# Design review of a minibinder against a Gfo/Idh/MocA family oxidoreductase

The target was a Gfo/Idh/MocA family oxidoreductase from Alphaproteobacteria.

Target sequence: MPGRIGWGFIGASTISREWMLEAVRRTPGNEVVAVFSRSRQRGERFAAETGIGKVYDRLADLLAAPDIQAIYVASTNERHHSEVLACAAAGKHVLCEKPLAVTVDEGLEMVAACERAKVVLAVNHHLRGAAPHRAMREIIASGRLGRIVVARTAHGALLPEHLQTWRIRDPATGAGAVLDLTVHDADIVRFLLDDEIVAAQAMTANSGLAAGGIEDTALAILRTRGGVLVHVQDVFNTPFNRTAAEIHGTKGSLFALDCMTQEPVGTVTLRDTGGETPIELVHENRYARVVRQFNEAIAGHGQPDCTGRDGVASLAVALAVLESARTGCEAKVDSRTFAPI

Starting binder sequence: SDFDDYVDKYYERHLAVPHDAFERFLKKIFSKKELGKGAKIQKKYKKHLKKKKSFSAKDAKKFLKSLTKKQFEYLMRRFIARLFGWDDYDDDDN

Co-folded model of the target and the binder:
Amino acid sequence: MPGRIGWGFIGASTISREWMLEAVRRTPGNEVVAVFSRSRQRGERFAAETGIGKVYDRLADLLAAPDIQAIYVASTNERHHSEVLACAAAGKHVLCEKPLAVTVDEGLEMVAACERAKVVLAVNHHLRGAAPHRAMREIIASGRLGRIVVARTAHGALLPEHLQTWRIRDPATGAGAVLDLTVHDADIVRFLLDDEIVAAQAMTANSGLAAGGIEDTALAILRTRGGVLVHVQDVFNTPFNRTAAEIHGTKGSLFALDCMTQEPVGTVTLRDTGGETPIELVHENRYARVVRQFNEAIAGHGQPDCTGRDGVASLAVALAVLESARTGCEAKVDSRTFAPI
Amino acid sequence: SDFDDYVDKYYERHLAVPHDAFERFLKKIFSKKELGKGAKIQKKYKKHLKKKKSFSAKDAKKFLKSLTKKQFEYLMRRFIARLFGWDDYDDDDN
């Protein structure tokens, strides 16, 4: 019989409701069986609003359910490590929100635990699935830009008042613009260039939103293993920002705009000796793509767009950015996270 | 009122630039039957939309001002998560 995949959600979060629930429910053979929340009341409200049939307030009970094979982890950053380890110990496949963890050691432990348990670990760096980024990667891989020389990313907007809580005020949660935004940019650069980031030099600041030494502004220079320099801008306090990615090669340049939001609206322009050419994009629901690829990986057919190892590598870059800002010096990215040559 | 002024300021800070995305969001989420708090907001949305195909900025502000503060916050959390991917996560601060 074709396998069915029952999902448990760790976290009654807004992304769980707005994106993941629909993504799972539209995937053939997949259903959301239960939600876990440490607040039973929050879990019950979420279930009532979404039609999910079961609510747990003990993680062990969720993981003991025989009709759940896959777990979506949408908790705060510091909880990912213990929750993913518990999922692996229970033999459950895991899709975890970014950042995967708050340290490289935690991330490597999570990857190793899932590998030993023979379960899939994926990280929800869903920007890999965005049509602008997929089209750019294809063009870069074709050699159409020649040798890549430099790249740029810009991410952010004005963080709304209702989110000006732990994300910018509680260092115990793995707060700040670097772990929230720069980790995405690092992941996209690694994806687009099919390369590793080996060093970072950065400055961080507080533009007036953050507290407690937490950054709401980050500017970084990254160096890839192949020698490409990347400049990164990630800010919580730029209401008129336009998110962007640019890749500049010896034979052409790519300009993506509005490419870091969740909406399928981003554009790509190629600029070369023939002038400027808009690239035709076929937008897809990127959360549905993540779920589909997760299912295929469970069935033994390929890997997710962003594996657990990818998630650790992208986290390691973000941590190097923070280290560089703290010391004022270039920081090396933890080489344990690099793909073999 | 104070809430009306807050809505105007919120719109200018967060919604004016992505107005088209906000309108698409409203059309998308209210194309299906909403439950719970969403159902009450959906009813107000349909009342303000009437026979129009889309909201102007003035229409959007009028709709938003018809919400309670809690309905407004609920709707904005959903929009911001859908547009920017900024989640509230399931934390202890309920």

All structures and outcomes described here were computed predictions, not experimental measurements.

1. Lys28Ile with Phe84Leu was worth a look, because the pair greatly impaired predicted binding. Binder Lys28 had formed a salt bridge with target Glu22, and Phe84, in helix 5, had rested against target Ala157 and Thr261. The variant could not be placed reliably on the target, so its contacts were unknown. Losing the charge, the aromatic ring or both may have been responsible. The starting design remained the running best.

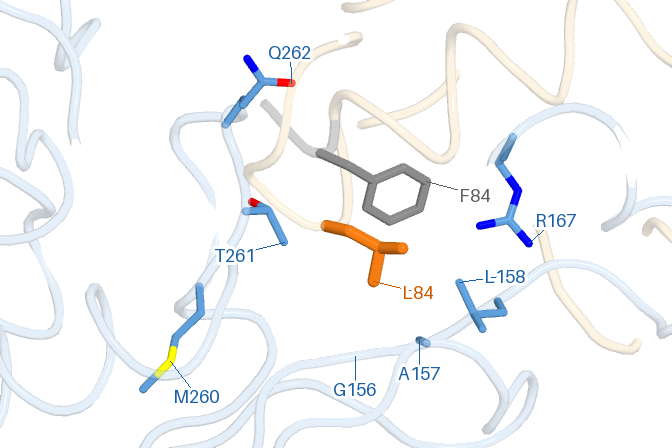
Phe84Leu is shown with the old side chain in gray, the new one in orange and target residues, including Ala157 and Thr261, in blue. Dashes in these pictures mark polar contacts in a single prediction; some don't hold up in repeat predictions, and the text doesn't count them.

2. Engineered into the running best, Arg24Tyr and Asp90Gln loosened modelled binding. Binder position 24 only grazed target Glu263 with either side chain. Asp90 had paired with target Arg42, whereas the neutral Gln90 lay against target Gly11. The salt bridge from binder Lys28 to target Glu22 also disappeared. Weaker charge pairing was a plausible cause, though neither mutation was tested alone. Both were dropped.

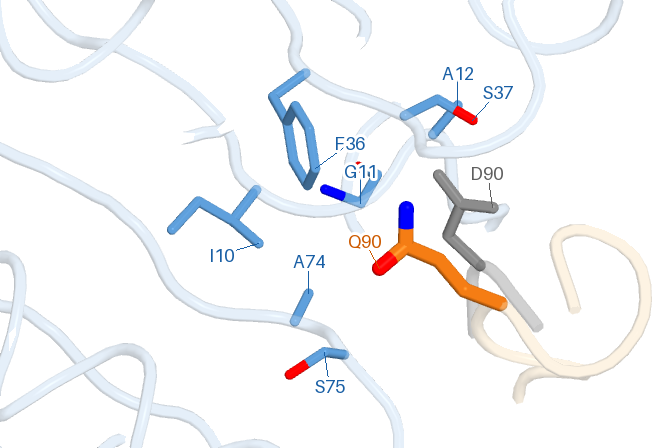
Asp90Gln is shown with target residues including Gly11, Ala12 and Ser37.

3. By the model's reckoning, the variant with Pro18Tyr and Asp87Asn was a stronger binder than the running best. Tyr18 brushed target Ala157 and Asn241, where proline had made no lasting contact. Asn87 kept the aspartate's hydrogen bonds to target Ser13 and the backbone of Thr14 and Ile15, and added one to the Thr14 side chain. Next to it, binder Asp88 gained backbone hydrogen bonds to target Thr14, while Trp86 lost its bond to target Asp180. An amide both donates and accepts hydrogen bonds, which may have suited this site, but the gain belonged to the pair. Both were carried forward.

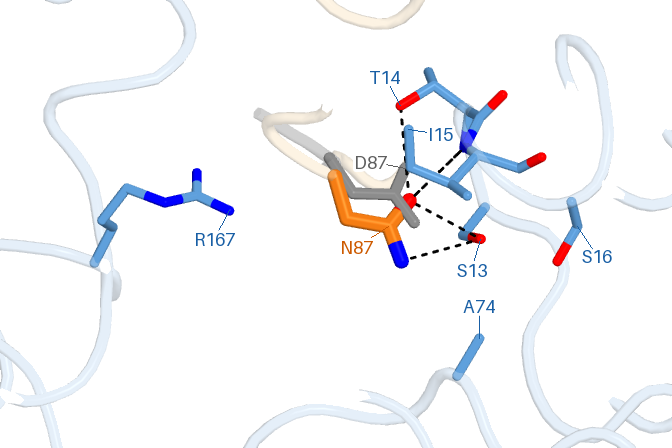
Asp87Asn is shown with target Ser13, Thr14, Ile15 and Arg167.

4. The Arg13Gln form of the binder was predicted to grip the target about as tightly as the running best. Both side chains, projecting from helix 1, leaned on target Leu158. That contact probably relied on the methylene groups they share, with little need for a charge. The mutation was not adopted in this round.

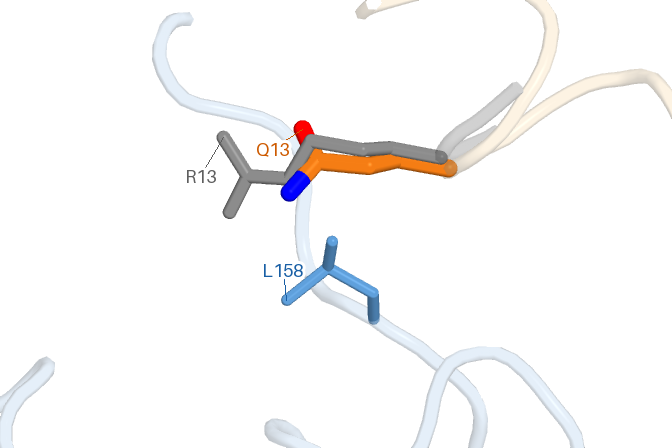
Arg13Gln is shown beside target Leu158.

5. After Arg13Gln, Lys37Arg, Met76Ser and Asp88Glu, the binder was expected to hold the target more tightly than the running best did. Gln13 stayed on target Leu158. Arg37 gained a salt bridge and a backbone hydrogen bond with target Glu49, despite lying near the positive target residues Arg17 and Arg45. Ser76 hydrogen-bonded to target His162, which methionine had only skimmed. Glu88, one methylene longer than aspartate, made a hydrogen bond to target Trp166 and a salt bridge with Arg167. The new polar contacts may have helped, but their shares could not be separated. All four mutations were carried forward.

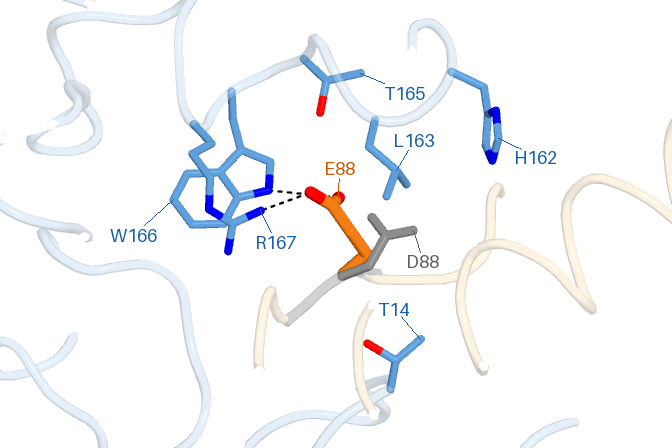
Asp88Glu is shown with target Thr14, Leu163, Trp166 and Arg167.

6. The reversion Gln13Arg was of interest because it left predicted binding about where it was. Arginine again lay on target Leu158. Elsewhere, binder Trp86 regained its hydrogen bond to target Asp180, while binder Tyr6 and His14 lost theirs. Together with variant 4, this suggested that position 13 had contributed little to the gain in variant 5. Gln13 stayed.

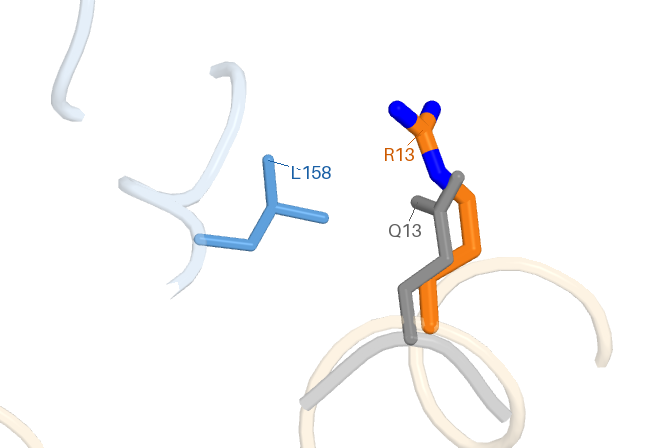
Gln13Arg is shown beside target Leu158.

7. Built into the running best, Arg37Lys and Leu83Tyr loosened computed binding severely. Lys37 lost the arginine's bonds to target Glu49 but remained near the like charge of target Arg45. Tyr83 kept the leucine's contacts with target Thr261 and Glu263 and its backbone hydrogen bond to Gln262. However, binder Ala21 and Arg24 lost their hold on target Glu263. The larger ring may have disturbed those neighbours, or the missing Glu49 pairing may have mattered more. Neither mutation was kept.

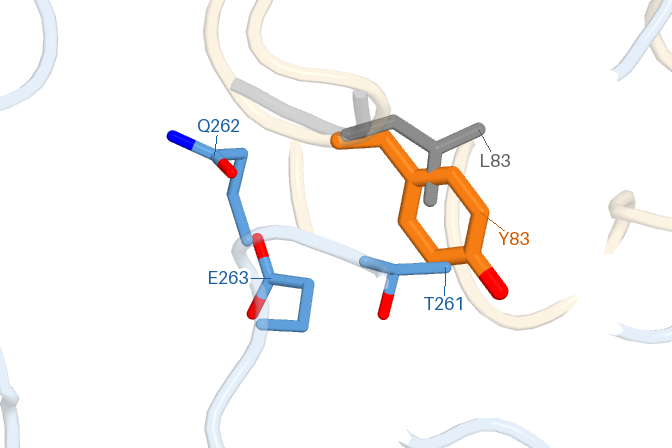
Leu83Tyr is shown with target Thr261, Gln262 and Glu263.

8. The model judged the variant with Tyr10Thr and Tyr89His a weaker binder than the running best. Binder Tyr10 had covered target Pro160 and His162, whereas the short threonine scarcely reached Pro160, and nearby Gln13 slipped off target Leu158. His89 stayed against target Ser13 and Ser75 and bonded to the Ala74 backbone, but lost Thr76. Either smaller side chain could have cost useful contact, and both mutations were dropped.

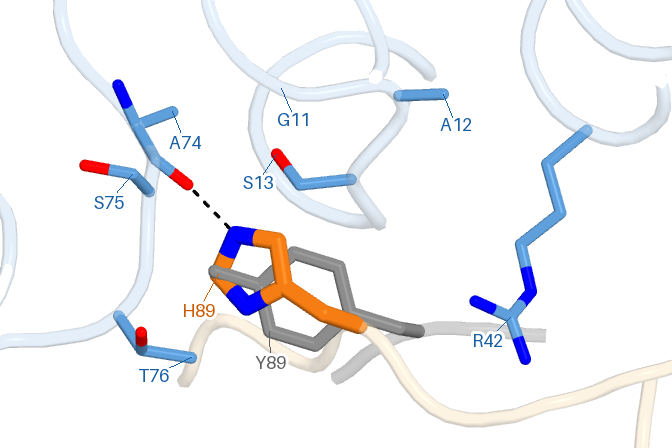
Tyr89His is shown with target Ser13, Ala74, Ser75 and Thr76.

9. The Ile80Ser form of the binder gripped the target more tightly in the prediction. Isoleucine, in helix 5, had pressed against target Pro160 and Leu163, which serine hardly met. Binder Ala81 gained contact with target Ile15, and Asp93 formed a salt bridge with target Arg45, while binder Tyr10 and Trp86 lost some packing. The local contacts did not explain the gain, although the helix may have settled differently. Ser80 was carried forward.

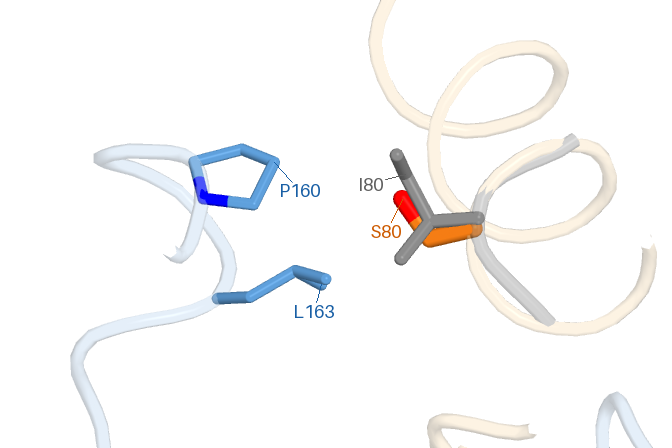
Ile80Ser is shown with target Pro160 and Leu163.

10. After Phe72Leu, the modelled binder held on about as tightly as the running best did. Phe72, in helix 5, had made only glancing contact with target His162, and leucine had no persistent partner on the target. The position appeared peripheral to the interface. Phe72 was retained.

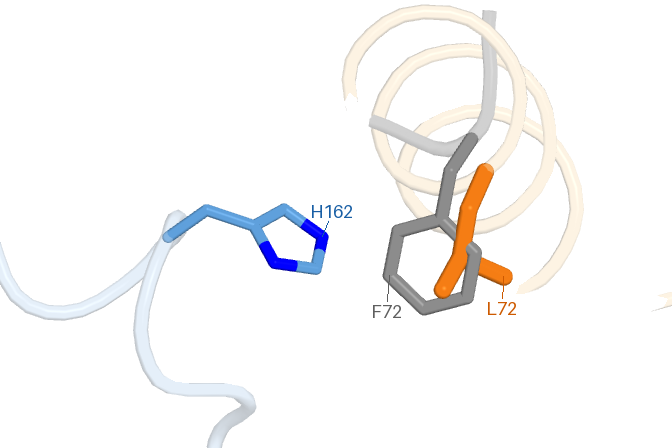
Phe72Leu is shown with target His162.

11. Tyr10Phe with Phe84Val merited attention because the pair sharply impaired predicted binding. Phe10 kept a ring on target Pro160 and also touched His162, although binder Gln13 and His14 lost interactions with target Leu158. The short, branched Val84 still met target Ala157 but no longer reached Thr261. Both variants that replaced Phe84 fared far worse, suggesting a need for its ring, though each carried a second mutation. The running best was unchanged.

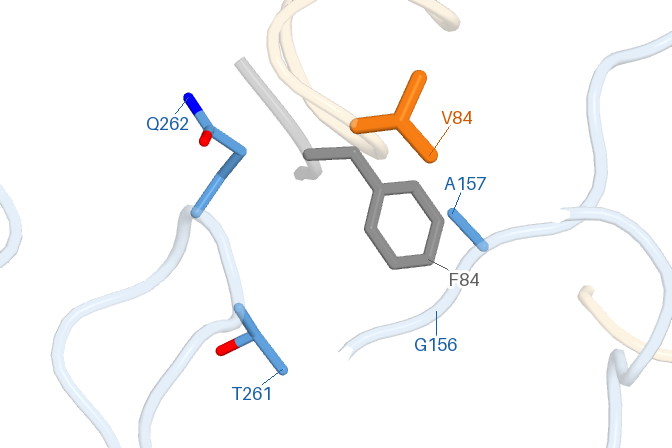
Phe84Val is shown with target Gly156, Ala157, Thr261 and Gln262.

12. Introduced into the running best, Ser76Met roughly preserved computed binding. Methionine gave up the serine's hydrogen bond to target His162. Binder Tyr6 and Glu73 also lost interactions with that histidine, while Tyr10 gained one. The serine's bond therefore seemed dispensable, at least in this background. Ser76 stayed.

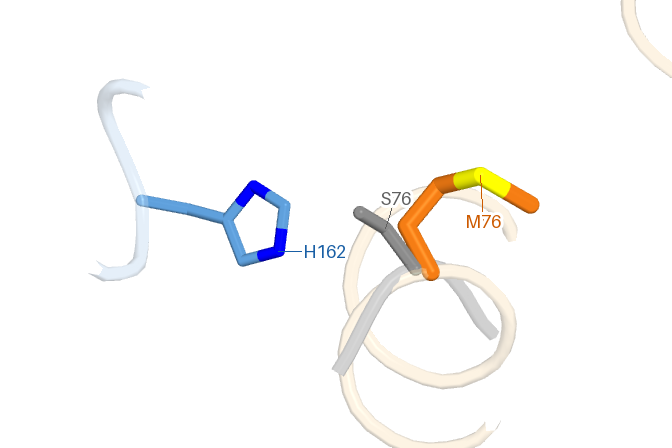
Ser76Met is shown with target His162.

13. By the model's estimate, the Tyr89Leu variant was about as good a binder as the running best. Leucine lost the tyrosine's hydrogen bonds to the backbone of target Ala74, Ser75 and Thr76, and sat against target Gly11 and Arg42. New bonds from binder Arg77 to target His162 and from binder Trp86 to target Asp180 may have compensated. This tolerance cast suspicion on Tyr10Thr in variant 8, without clearing histidine at position 89. Tyr89 was retained.

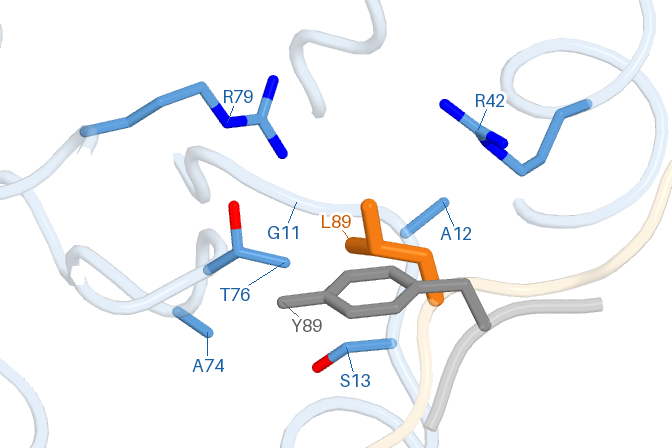
Tyr89Leu is shown with target Gly11, Arg42, Ala74 and Thr76.

14. The form carrying His14Asn and Glu88Tyr was predicted to grip about as tightly as the running best. Asn14 reproduced the histidine's contacts with target Leu158 and Pro160. Tyr88 lost the glutamate's bonds to target Trp166 and Arg167, but gained one to the Leu163 backbone and kept its own backbone bonded to target Thr14. The salt bridge thus appeared replaceable. Neither mutation was adopted.

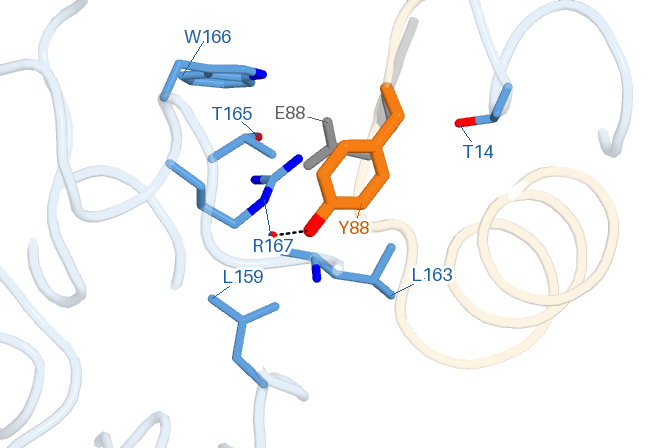
Glu88Tyr is shown with target Thr14, Leu163, Trp166 and Arg167.

15. After Ser76Met and Ser80Phe, the binder was expected to hold on about as tightly as the running best did. Met76 again lost the hydrogen bond to target His162. Phe80 restored packing against target Pro160 and Leu163, while binder Ala81 left target Ile15. Since Ser76Met alone had been neutral, position 80 apparently tolerated a large ring, so reduced bulk alone could not explain serine's advantage over isoleucine. Neither mutation was kept.

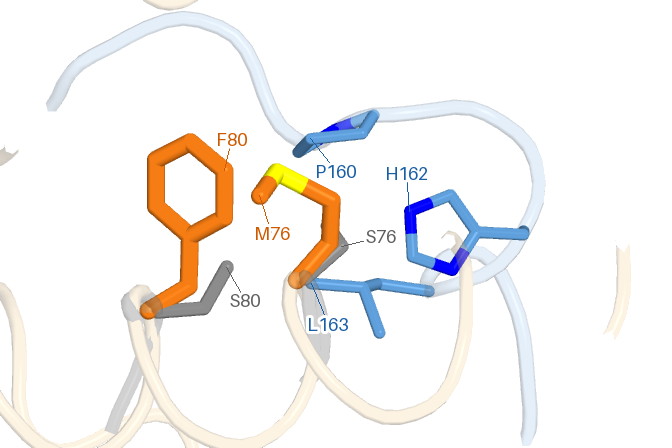
Ser80Phe and Ser76Met are shown with target Pro160, His162 and Leu163.

The best design overall was variant 9, which carried Arg13Gln, Pro18Tyr, Lys37Arg, Met76Ser, Ile80Ser, Asp87Asn and Asp88Glu. Its predicted binding was far better than that of the starting design, and its interface was modelled with confidence.

Final binder sequence: SDFDDYVDKYYEQHLAVYHDAFERFLKKIFSKKELGRGAKIQKKYKKHLKKKKSFSAKDAKKFLKSLTKKQFEYLSRRFSARLFGWNEYDDDDN

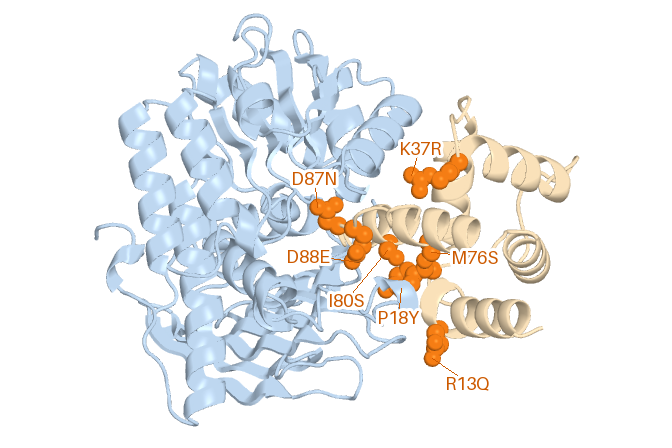
The final complex is shown with the target in pale blue, the binder in pale orange and the side chains that differ from the start as orange spheres.

The predictions favored an interface built on the end of binder helix 5 and the following loop. That meant an aromatic Phe84 against target Ala157 and Thr261, an aliphatic Leu83 beside it, and an amide at 87, introduced alongside Tyr18, bonding to target Ser13, Thr14 and Ile15. Binder Trp86 filled a largely hydrophobic patch around target Leu158, Leu163 and Phe236, though it was never varied. Around this core, the favored design placed a ring at position 10 on target Pro160, Lys28 and Arg37 opposite target Glu22 and Glu49, and an acidic tail beside target Arg42 and Arg45. Serine in place of isoleucine at 80 was the only gain traced to a single mutation. Binder positions 13, 14, 72, 76, 88 and 89 each accepted an alternative with little predicted change.

The predictions disfavored variants that shrank Phe84 or Tyr10 to a nonaromatic residue, removed the charge of Lys28 or Asp90, or combined Lys37 with Tyr83. Each of those losses came from paired mutations, so the evidence against any one substitution remained indirect.